Target, a DUF465 domain-containing protein from Desulfomicrobiaceae (possibly a single domain of it): MSTPNANASASNPDTTIVHLEREIAAFEHEQAQLLSRIRELRDAEAADSTLSHAAEIFALQQEKLRLDTEILFRRNKIRLLQSQWA

Starting binder, a 91-residue minibinder: SDEELLEAGDLVVEFLEQVLGSPDAYEELLKKAEEGFSEKDQEALVEKAREIAEKRTSNPLVIATVVESAKVIVKLMAELLEEQAEALAAQ

This is the structural model for those sequences.
């Protein structure tokens, strides 16, 4: 069975990179929402020293770590696909 | 305490940057995953997180929290690495 033409930009590698970029953008959007919420909670603590939101902030940081991991993996996948074409 | 939870979170970020923050680190992990990313490989990564925490604090609660959080992250990493290794093998 013949292999697909590796130089065909619309076949597998370019389509794969586009999908990975879309996934990264979606994760970055979620991450921006988490960072905004963390900032709100820290601002509230700064405005009122009797408040502590550390448990919620920690939970949001753990979710941010999950998103960081997903993003870094997809960025590394893109880099490997691009180096295969260079 | 709340402060200990926040410190632990920051240390896990440092761990993540060390193991995935460079192309060379990622490629090394992927090479291991081509053989199957074992529980022993996962334990080695969690140990690295513990070492990072121990360099920054002697507080056993912070260290334990870093280790537990790293276990969750490392399990996700193992799943993503094996998925990528399977995809490459199918080419």
């Amino acid at each position: 069975m013949s292999t697909p033409n590796a130089n065909a930009s619309a076949s597998n590698p370019d389509t794969t990179i586009v999908h990975l970029e879309r996934e990264i953008a979606a994760f970055e959007h979620e991450q921006a929402q988490l960072l905004s919420r963390i900032r709100e909670l820290r601002d509230a603590e700064a405005a009122d020293s009797t408040l502590s939101h550390a448990a919620e902030i920690f939970a949001l940081q753990q979710e941010k770590l999950r998103l960081d991991t997903e993003i870094l993996f997809r960025r590394n996948k893109i880099r490997l696909l691009q180096s295969q074409w260079a | 305490s709340d402060e200990e939870l926040l410190e632990a979170g920051d240390l896990v970020v440092e761990f993540l940057e060390q193991v995935l923050g460079s192309p060379d680190a990622y490629e090394e992990l992927l090479k291991k995953a081509e053989e199957g990313f074992s529980e022993k490989d996962q334990e080695a990564l969690v140990e690295k997180a513990r070492e990072i925490a121990e360099k920054r604090t002697s507080n056993p609660l912070v260290i334990a929290t870093v280790v537990e959080s790293a276990k969750v992250i490392v399990k996700l990493m193992a799943e993503l690495l094996e998925e990528q290794a399977e995809a490459l093998a199918a080419q």

The site was a helical surface on which the target's Phe58, Leu65, Leu72, Phe73 and Leu80 lay among polar and charged residues. The binder met it with helices 1, 2 and 4. All structures and binding outcomes were computed, and none was measured. Each candidate was compared with the template, the best design up to that point.

## Candidate 1

Asp10Glu + Tyr26Asp changed a residue without steady contacts and a ring resting on the target's Phe73 and Asn76. The variant behaved as a severely compromised binder in the prediction. No reliable pose emerged, possibly because a small carboxylate could not cover Phe73.

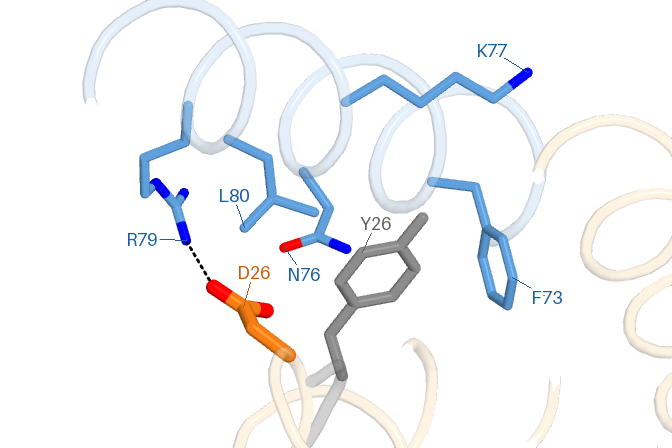
Tyr26Asp near the target's Phe73 and Asn76, with the old side chain gray, the new one orange and target residues blue. These views use one predicted model apiece and draw its polar contacts as dashes; only those that persist from model to model count as bonds in the text.

## Candidate 2

Leu5Gln + Leu16Ile + Leu20Tyr replaced leucines that respectively packed on the target's Phe58, grazed its Leu65 to Leu72 stretch, and lay against its Leu72 and Phe73. The modelled complex formed far less readily. Its pose was uncertain; polarity at 5 or bulk at 20 may have disrupted packing.

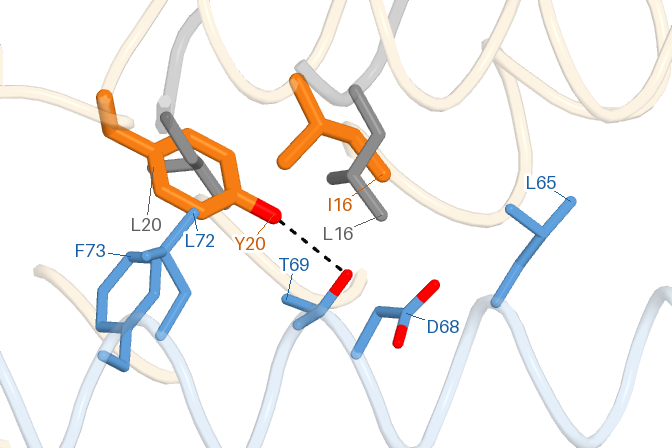
Leu20Tyr and Leu16Ile beside the target's Leu65, Leu72 and Phe73.

## Candidate 3

In Leu6Gly + Leu30Ile + Leu80Phe, the first two leucines only brushed the target, while the third packed on its Phe73. The changes greatly weakened predicted binding. No dependable pose was found, and glycine may have destabilized helix 1.

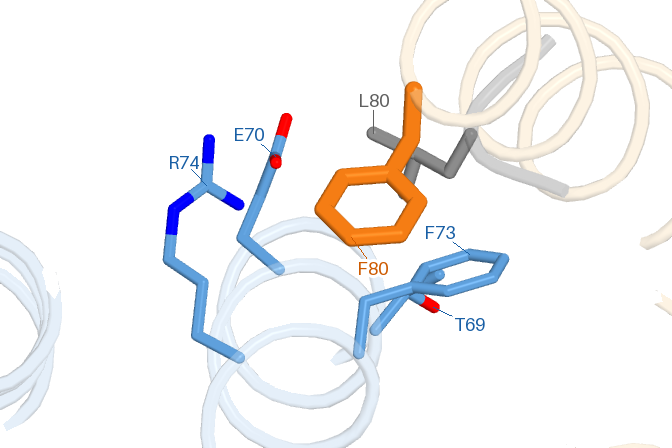
Leu80Phe near the target's Glu70 and Phe73.

## Candidate 4

Leu5Asp + Leu16Phe altered a partner of the target's Phe58 and a light contact near its Leu65. The pair was predicted to be highly detrimental. The binder had no trustworthy placement, perhaps because a charge suited Phe58 poorly.

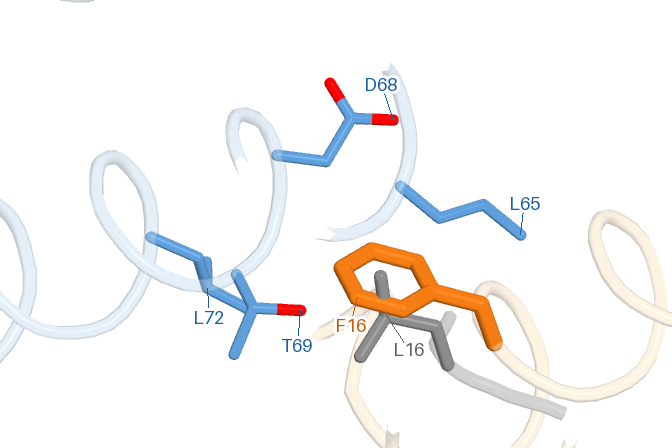
Leu16Phe facing the target's Leu65, Asp68, Thr69 and Leu72.

## Candidate 5

Leu5Tyr + Leu30Phe + Ile73Val changed residues that respectively met the target's Phe58, grazed its Leu80 and packed on its Leu65. The model showed much looser binding. The binder's Tyr5 and Val73 kept their partners and Phe30 lost only a marginal contact, leaving the large decline unexplained.

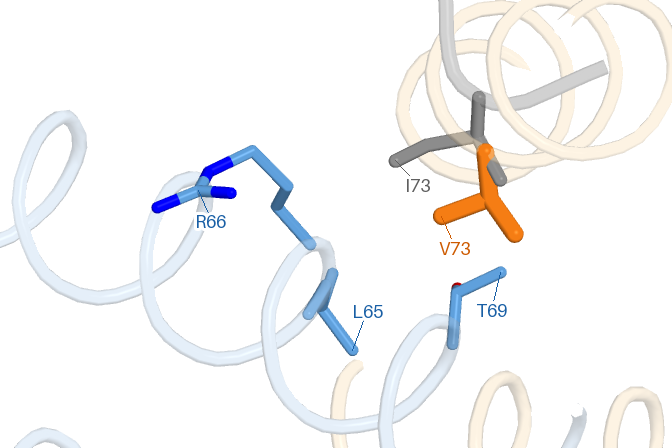
Ile73Val beside the target's Leu65, Arg66 and Thr69.

## Candidate 6

Leu16Val + Tyr26Leu + Leu88Tyr changed a light contact, the ring on the target's Phe73 and Asn76, and a position with no steady partner. The variant was predicted to be roughly equivalent to the template, which was retained. The pose shifted, setting the binder's Val16, Leu26 and Tyr88 on the target's Leu65, Leu72 and Leu80, respectively. These gains may have offset packing lost by the binder's Glu27 and Gln84.

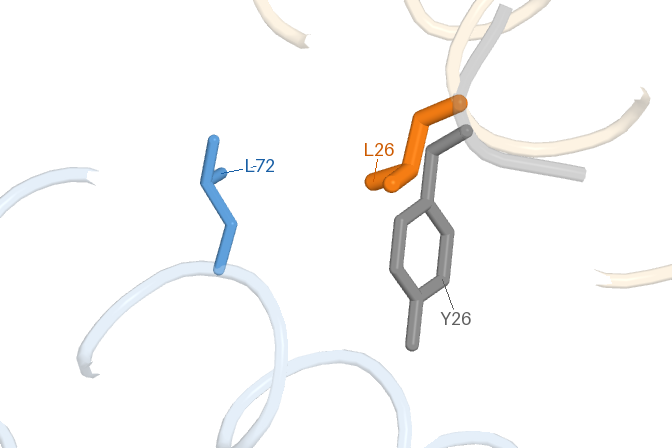
Tyr26Leu near the target's Leu72, with the old binder laid onto the new pose.

## Candidate 7

Glu27Ala + Leu80Lys + Gln84Phe replaced residues packed on the target's Leu80, Phe73 and Lys77, respectively. The complex was computed to form far less readily. Without a reliable pose, the loss could not be traced to any one change.

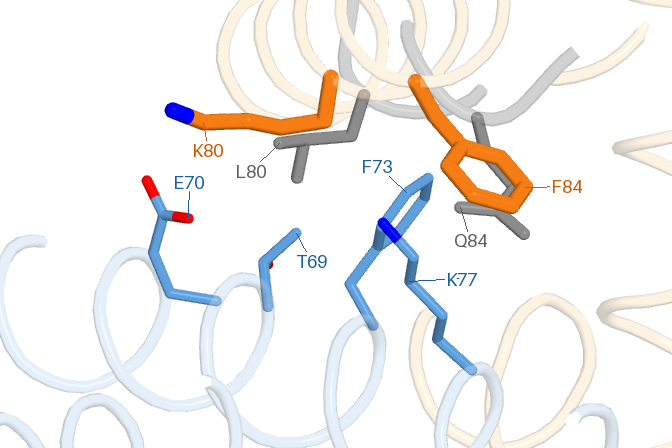
Leu80Lys and Gln84Phe near the target's Phe73 and Lys77.

## Candidate 8

Leu6Arg + Leu30His + Leu76Val altered two glancing contacts and a leucine packed on the target's Arg66 and Thr69. The set sharply weakened modelled binding. The binder's Arg6 sat near the target's Arg42, and its shorter Val76 hardly reached the old partners, suggesting repulsion and poorer packing.

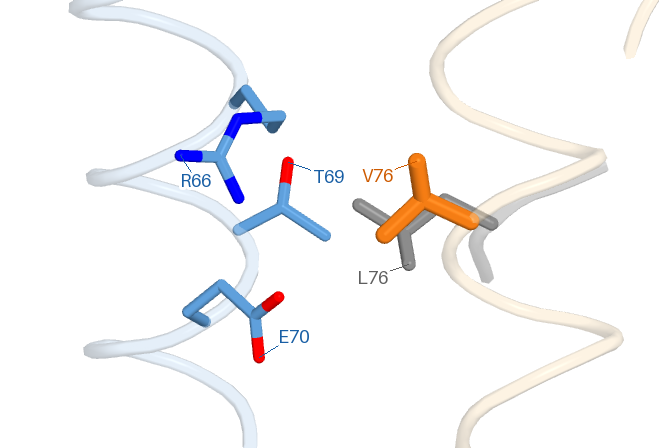
Leu76Val opposite the target's Arg66, Thr69 and Glu70.

## Candidate 9

Gly9Arg + Val12Ile + Leu81Ile changed a glycine without steady contacts and residues lying on the target's Leu65 and Phe73. The combination was predicted to be strongly detrimental. No clear pose resulted; arginine may have been repelled by the target's nearby Lys64.

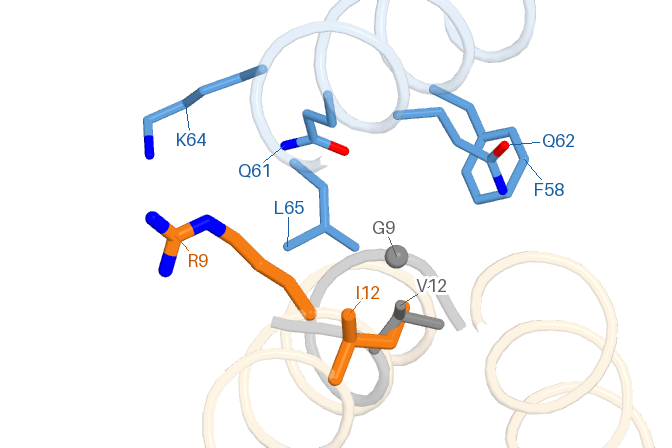
Val12Ile and Gly9Arg near the target's Gln61, Lys64 and Leu65.

## Candidate 10

Leu5Phe + Glu27Gln + Ser69Thr changed partners of the target's Phe58 and Leu80 and a hydrogen bond to its Gln62. The prediction was for looser binding. The Phe58 contact and hydrogen bond survived, but the binder's Gln27 only skimmed the target, and its Asp2 and Thr65 lost their packing. The larger ring may have displaced these last two.

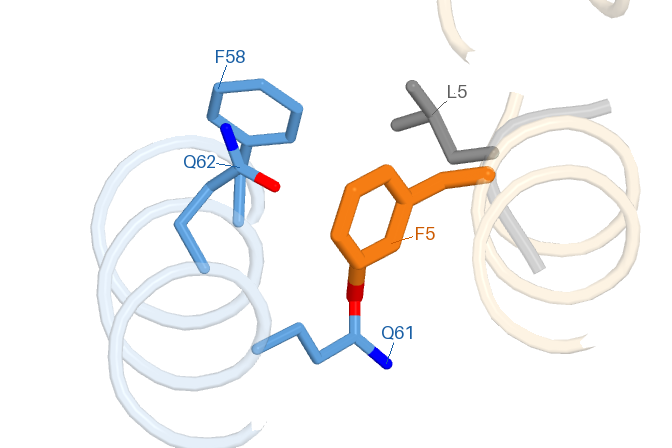
Leu5Phe beside the target's Phe58, with the old binder laid onto the new pose.

## Candidate 11

Asp2Glu + Leu80Ala + Glu83Asp altered contacts with the target's Ala54 and Phe73, plus a residue with no steady partner. The variant behaved as a badly compromised binder in the model. Its placement was unresolved, and alanine was plausibly too short to cover Phe73.

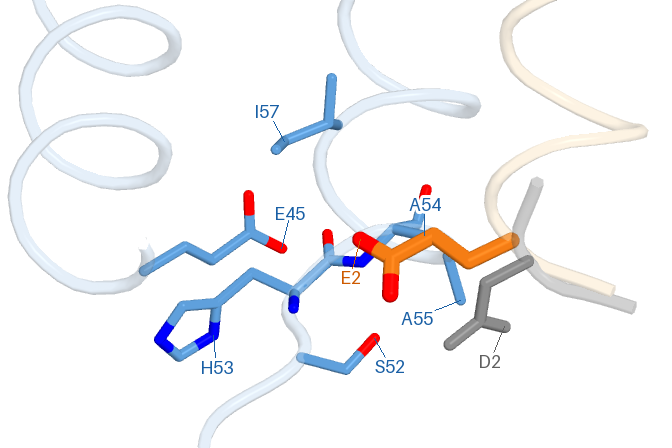
Asp2Glu near the target's Glu45 and Ala54, with the variant laid onto the earlier design's pose.

## Candidate 12

In Glu17Gln + Tyr26Phe + Met77Ile, the glutamate had no steady contact, the tyrosine lay on the target's Phe73 and Asn76, and the methionine met its Phe73. The modelled complex formed more readily, and this became the template. The binder's Phe26 kept both partners and added the target's Leu80, while Ile77 packed on the target's Thr69 and Gln17 grazed its Leu72. A ring without the hydroxyl may have suited this largely nonpolar patch, though no change was tested alone.

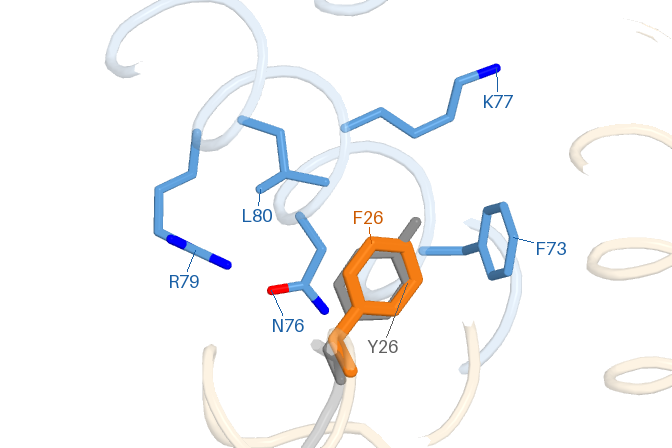
Tyr26Phe among the target's Phe73, Asn76 and Leu80.

## Candidate 13

Leu6Glu + Phe26Met + Leu81Lys replaced a glancing contact and two residues packed on the target's Phe73. The changes greatly weakened predicted binding. No credible pose remained, perhaps because flexible methionine and charged lysine together covered that ring poorly.

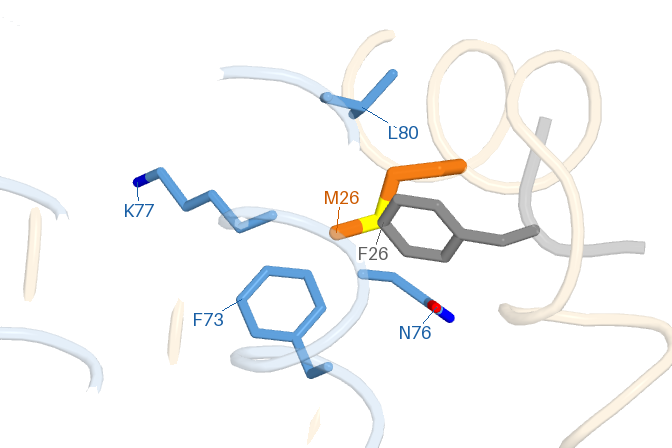
Phe26Met near the target's Phe73, Asn76 and Leu80.

## Candidate 14

Gly9Glu + Gln84Val changed the glycine that lacked a partner and a glutamine now hydrogen-bonded to the target's Lys77. The pair was predicted to be beneficial and was carried forward. The binder's Glu9 formed a salt bridge with the target's Lys64, hydrogen-bonded to its Gln61 and packed on its Leu65, while Val84 lay against the target's Phe73 and Lys77. Charge pairing and added nonpolar cover probably outweighed the lost hydrogen bond.

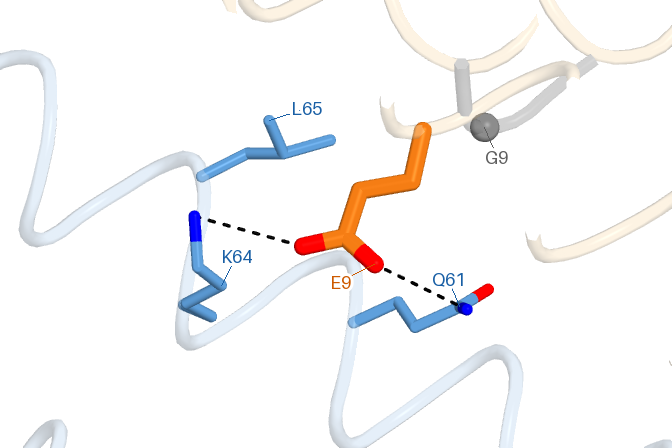
Gly9Glu beside the target's Gln61, Lys64 and Leu65.

## Candidate 15

Leu20Gln + Glu68Asp + Ile77Met altered a leucine on the target's Leu72 and Phe73, a glutamate without steady contacts, and another partner of Phe73. The model indicated far looser binding. It offered no firm pose; polar glutamine probably fitted these hydrophobic neighbours poorly.

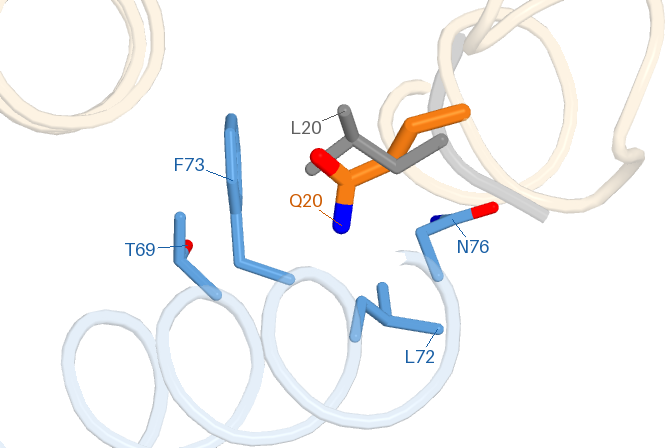
Leu20Gln near the target's Leu72, Phe73 and Asn76, with the variant laid onto the earlier design's pose.

## Candidate 16

Glu27Leu + Leu76Val + Leu80Phe changed residues that respectively brushed the target's Leu80, packed on its Arg66 and Thr69, and met its Phe73. The variant was predicted to be a severely compromised binder. All the new side chains found packing, but the binder's Glu9 and Ile73 left the target's Leu65, and the hydrogen bond to its Gln62 broke. Local gains apparently came at the expense of the central fit.

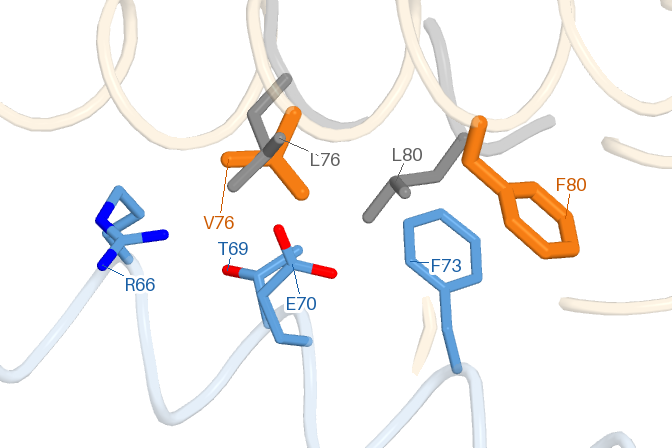
Leu76Val and Leu80Phe facing the target's Arg66, Thr69 and Phe73.

## Candidate 17

Glu9Met + Ser69Met + Ile73Gln replaced partners of the target's Lys64, Gln62 and Leu65, respectively. The computed complex formed much less readily. Both methionines packed, and the binder's Gln73 made new hydrogen bonds, but these seemingly could not repay the lost salt bridge and the hydrogen bonds to the target's Gln61 and Gln62.

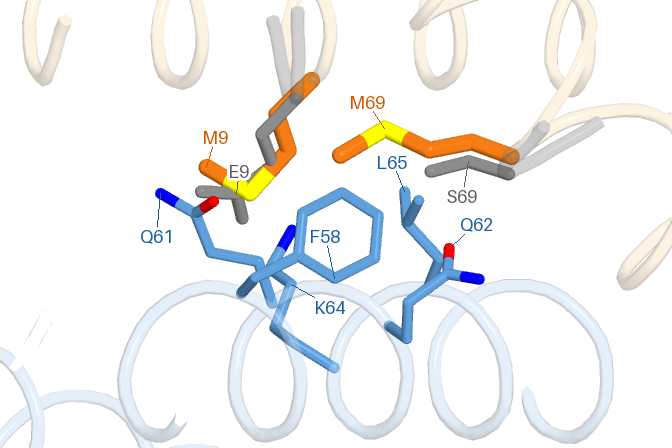
Glu9Met and Ser69Met near the target's Gln61, Gln62 and Lys64.

## Candidate 18

Leu5Thr + Leu80Phe + Leu88Ala changed a leucine now packed on the target's Ala54, Ile57 and Phe58, another on its Phe73, and a marginal contact. The set markedly weakened predicted binding. The binder's Thr5 packed only on the target's Gln61, and although Phe80 kept its partner, Phe26, Thr65 and Ile73 lost packing. Threonine was probably too small and polar to replace leucine.

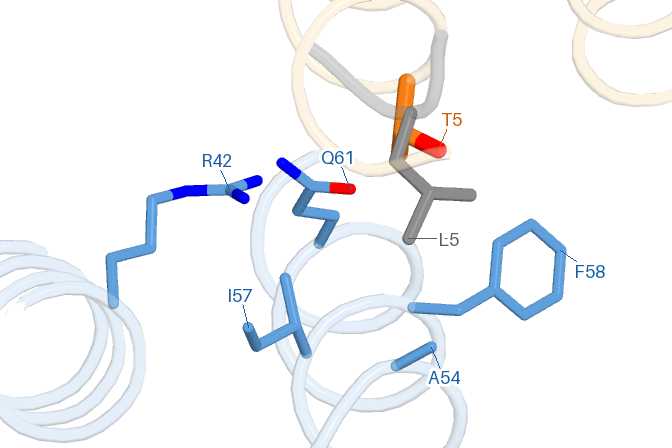
Leu5Thr near the target's Ala54, Ile57, Phe58 and Gln61.

## Candidate 19

Glu27Asp + Glu68Lys + Leu80Arg changed a light contact with the target's Leu80, a residue without a steady partner, and the leucine on the target's Phe73. The combination was predicted to be beneficial and became the template. The binder's Asp27 paired with the target's Arg79, and Lys68 packed on the target's Phe58. The binder's Arg80 still covered Phe73 while bridging to the target's Glu70, despite the like charge of its Arg74. These salt bridges, and another from the binder's Asp2 to the target's Arg42, probably shared the credit.

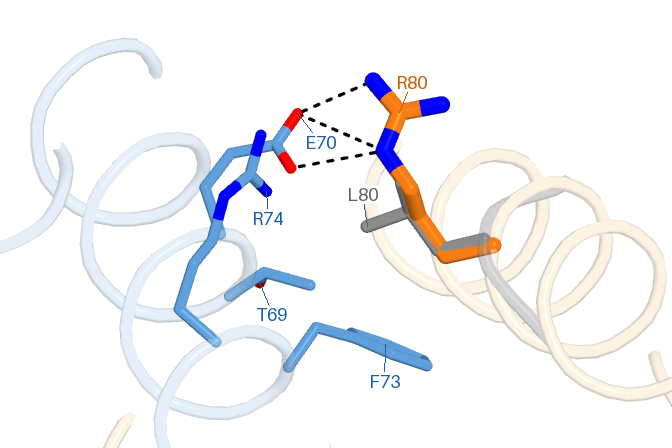
Leu80Arg among the target's Glu70, Phe73 and Arg74.

## What the predictions favored

Candidate 19 was the best design overall, with a confidently modelled interface and far better predicted binding than the start.

Final binder: SDEELLEAEDLVVEFLQQVLGSPDAFDELLKKAEEGFSEKDQEALVEKAREIAEKRTSNPLVIATVVKSAKVIVKLIAERLEEVAEALAAQ

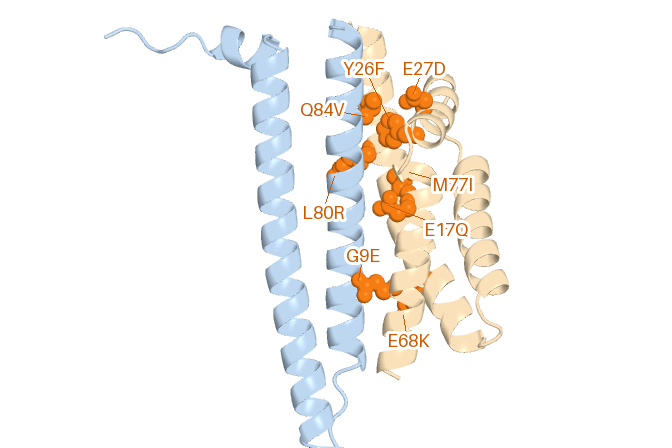
The final complex, with the target pale blue, the binder pale orange and side chains that differ from the start as orange spheres.

Because changes came in groups, each positional preference remained an inference. The predictions favored nonpolar cover for the target's Phe73, supplied by the binder's Leu20, Phe26, Ile77 and Leu81. Along the same target helix, they favored the binder's Leu5 on Phe58, Val12 and Ile73 on Leu65, Leu76 on Arg66 and Thr69, and Val84 on Lys77.

Around this packing they favored complementary polar groups: the binder's Glu9 for the target's Lys64 and Gln61, Ser69 for its Gln62, Asp2 for its Arg42, and Asp27 for its Arg79. The binder's Lys68 and Arg80 offered long chains able to lie on aromatic rings, with Arg80 also pairing its charge, although a candidate with lysine at 80 fared poorly.

The predictions argued against polar side chains at binder positions 5, 20 and 81, larger rings at 5 and 20, aspartate or methionine at 26, valine at 76, phenylalanine or alanine at 80, and positive charge at 6 or 9, near the target's Arg42 and Lys64.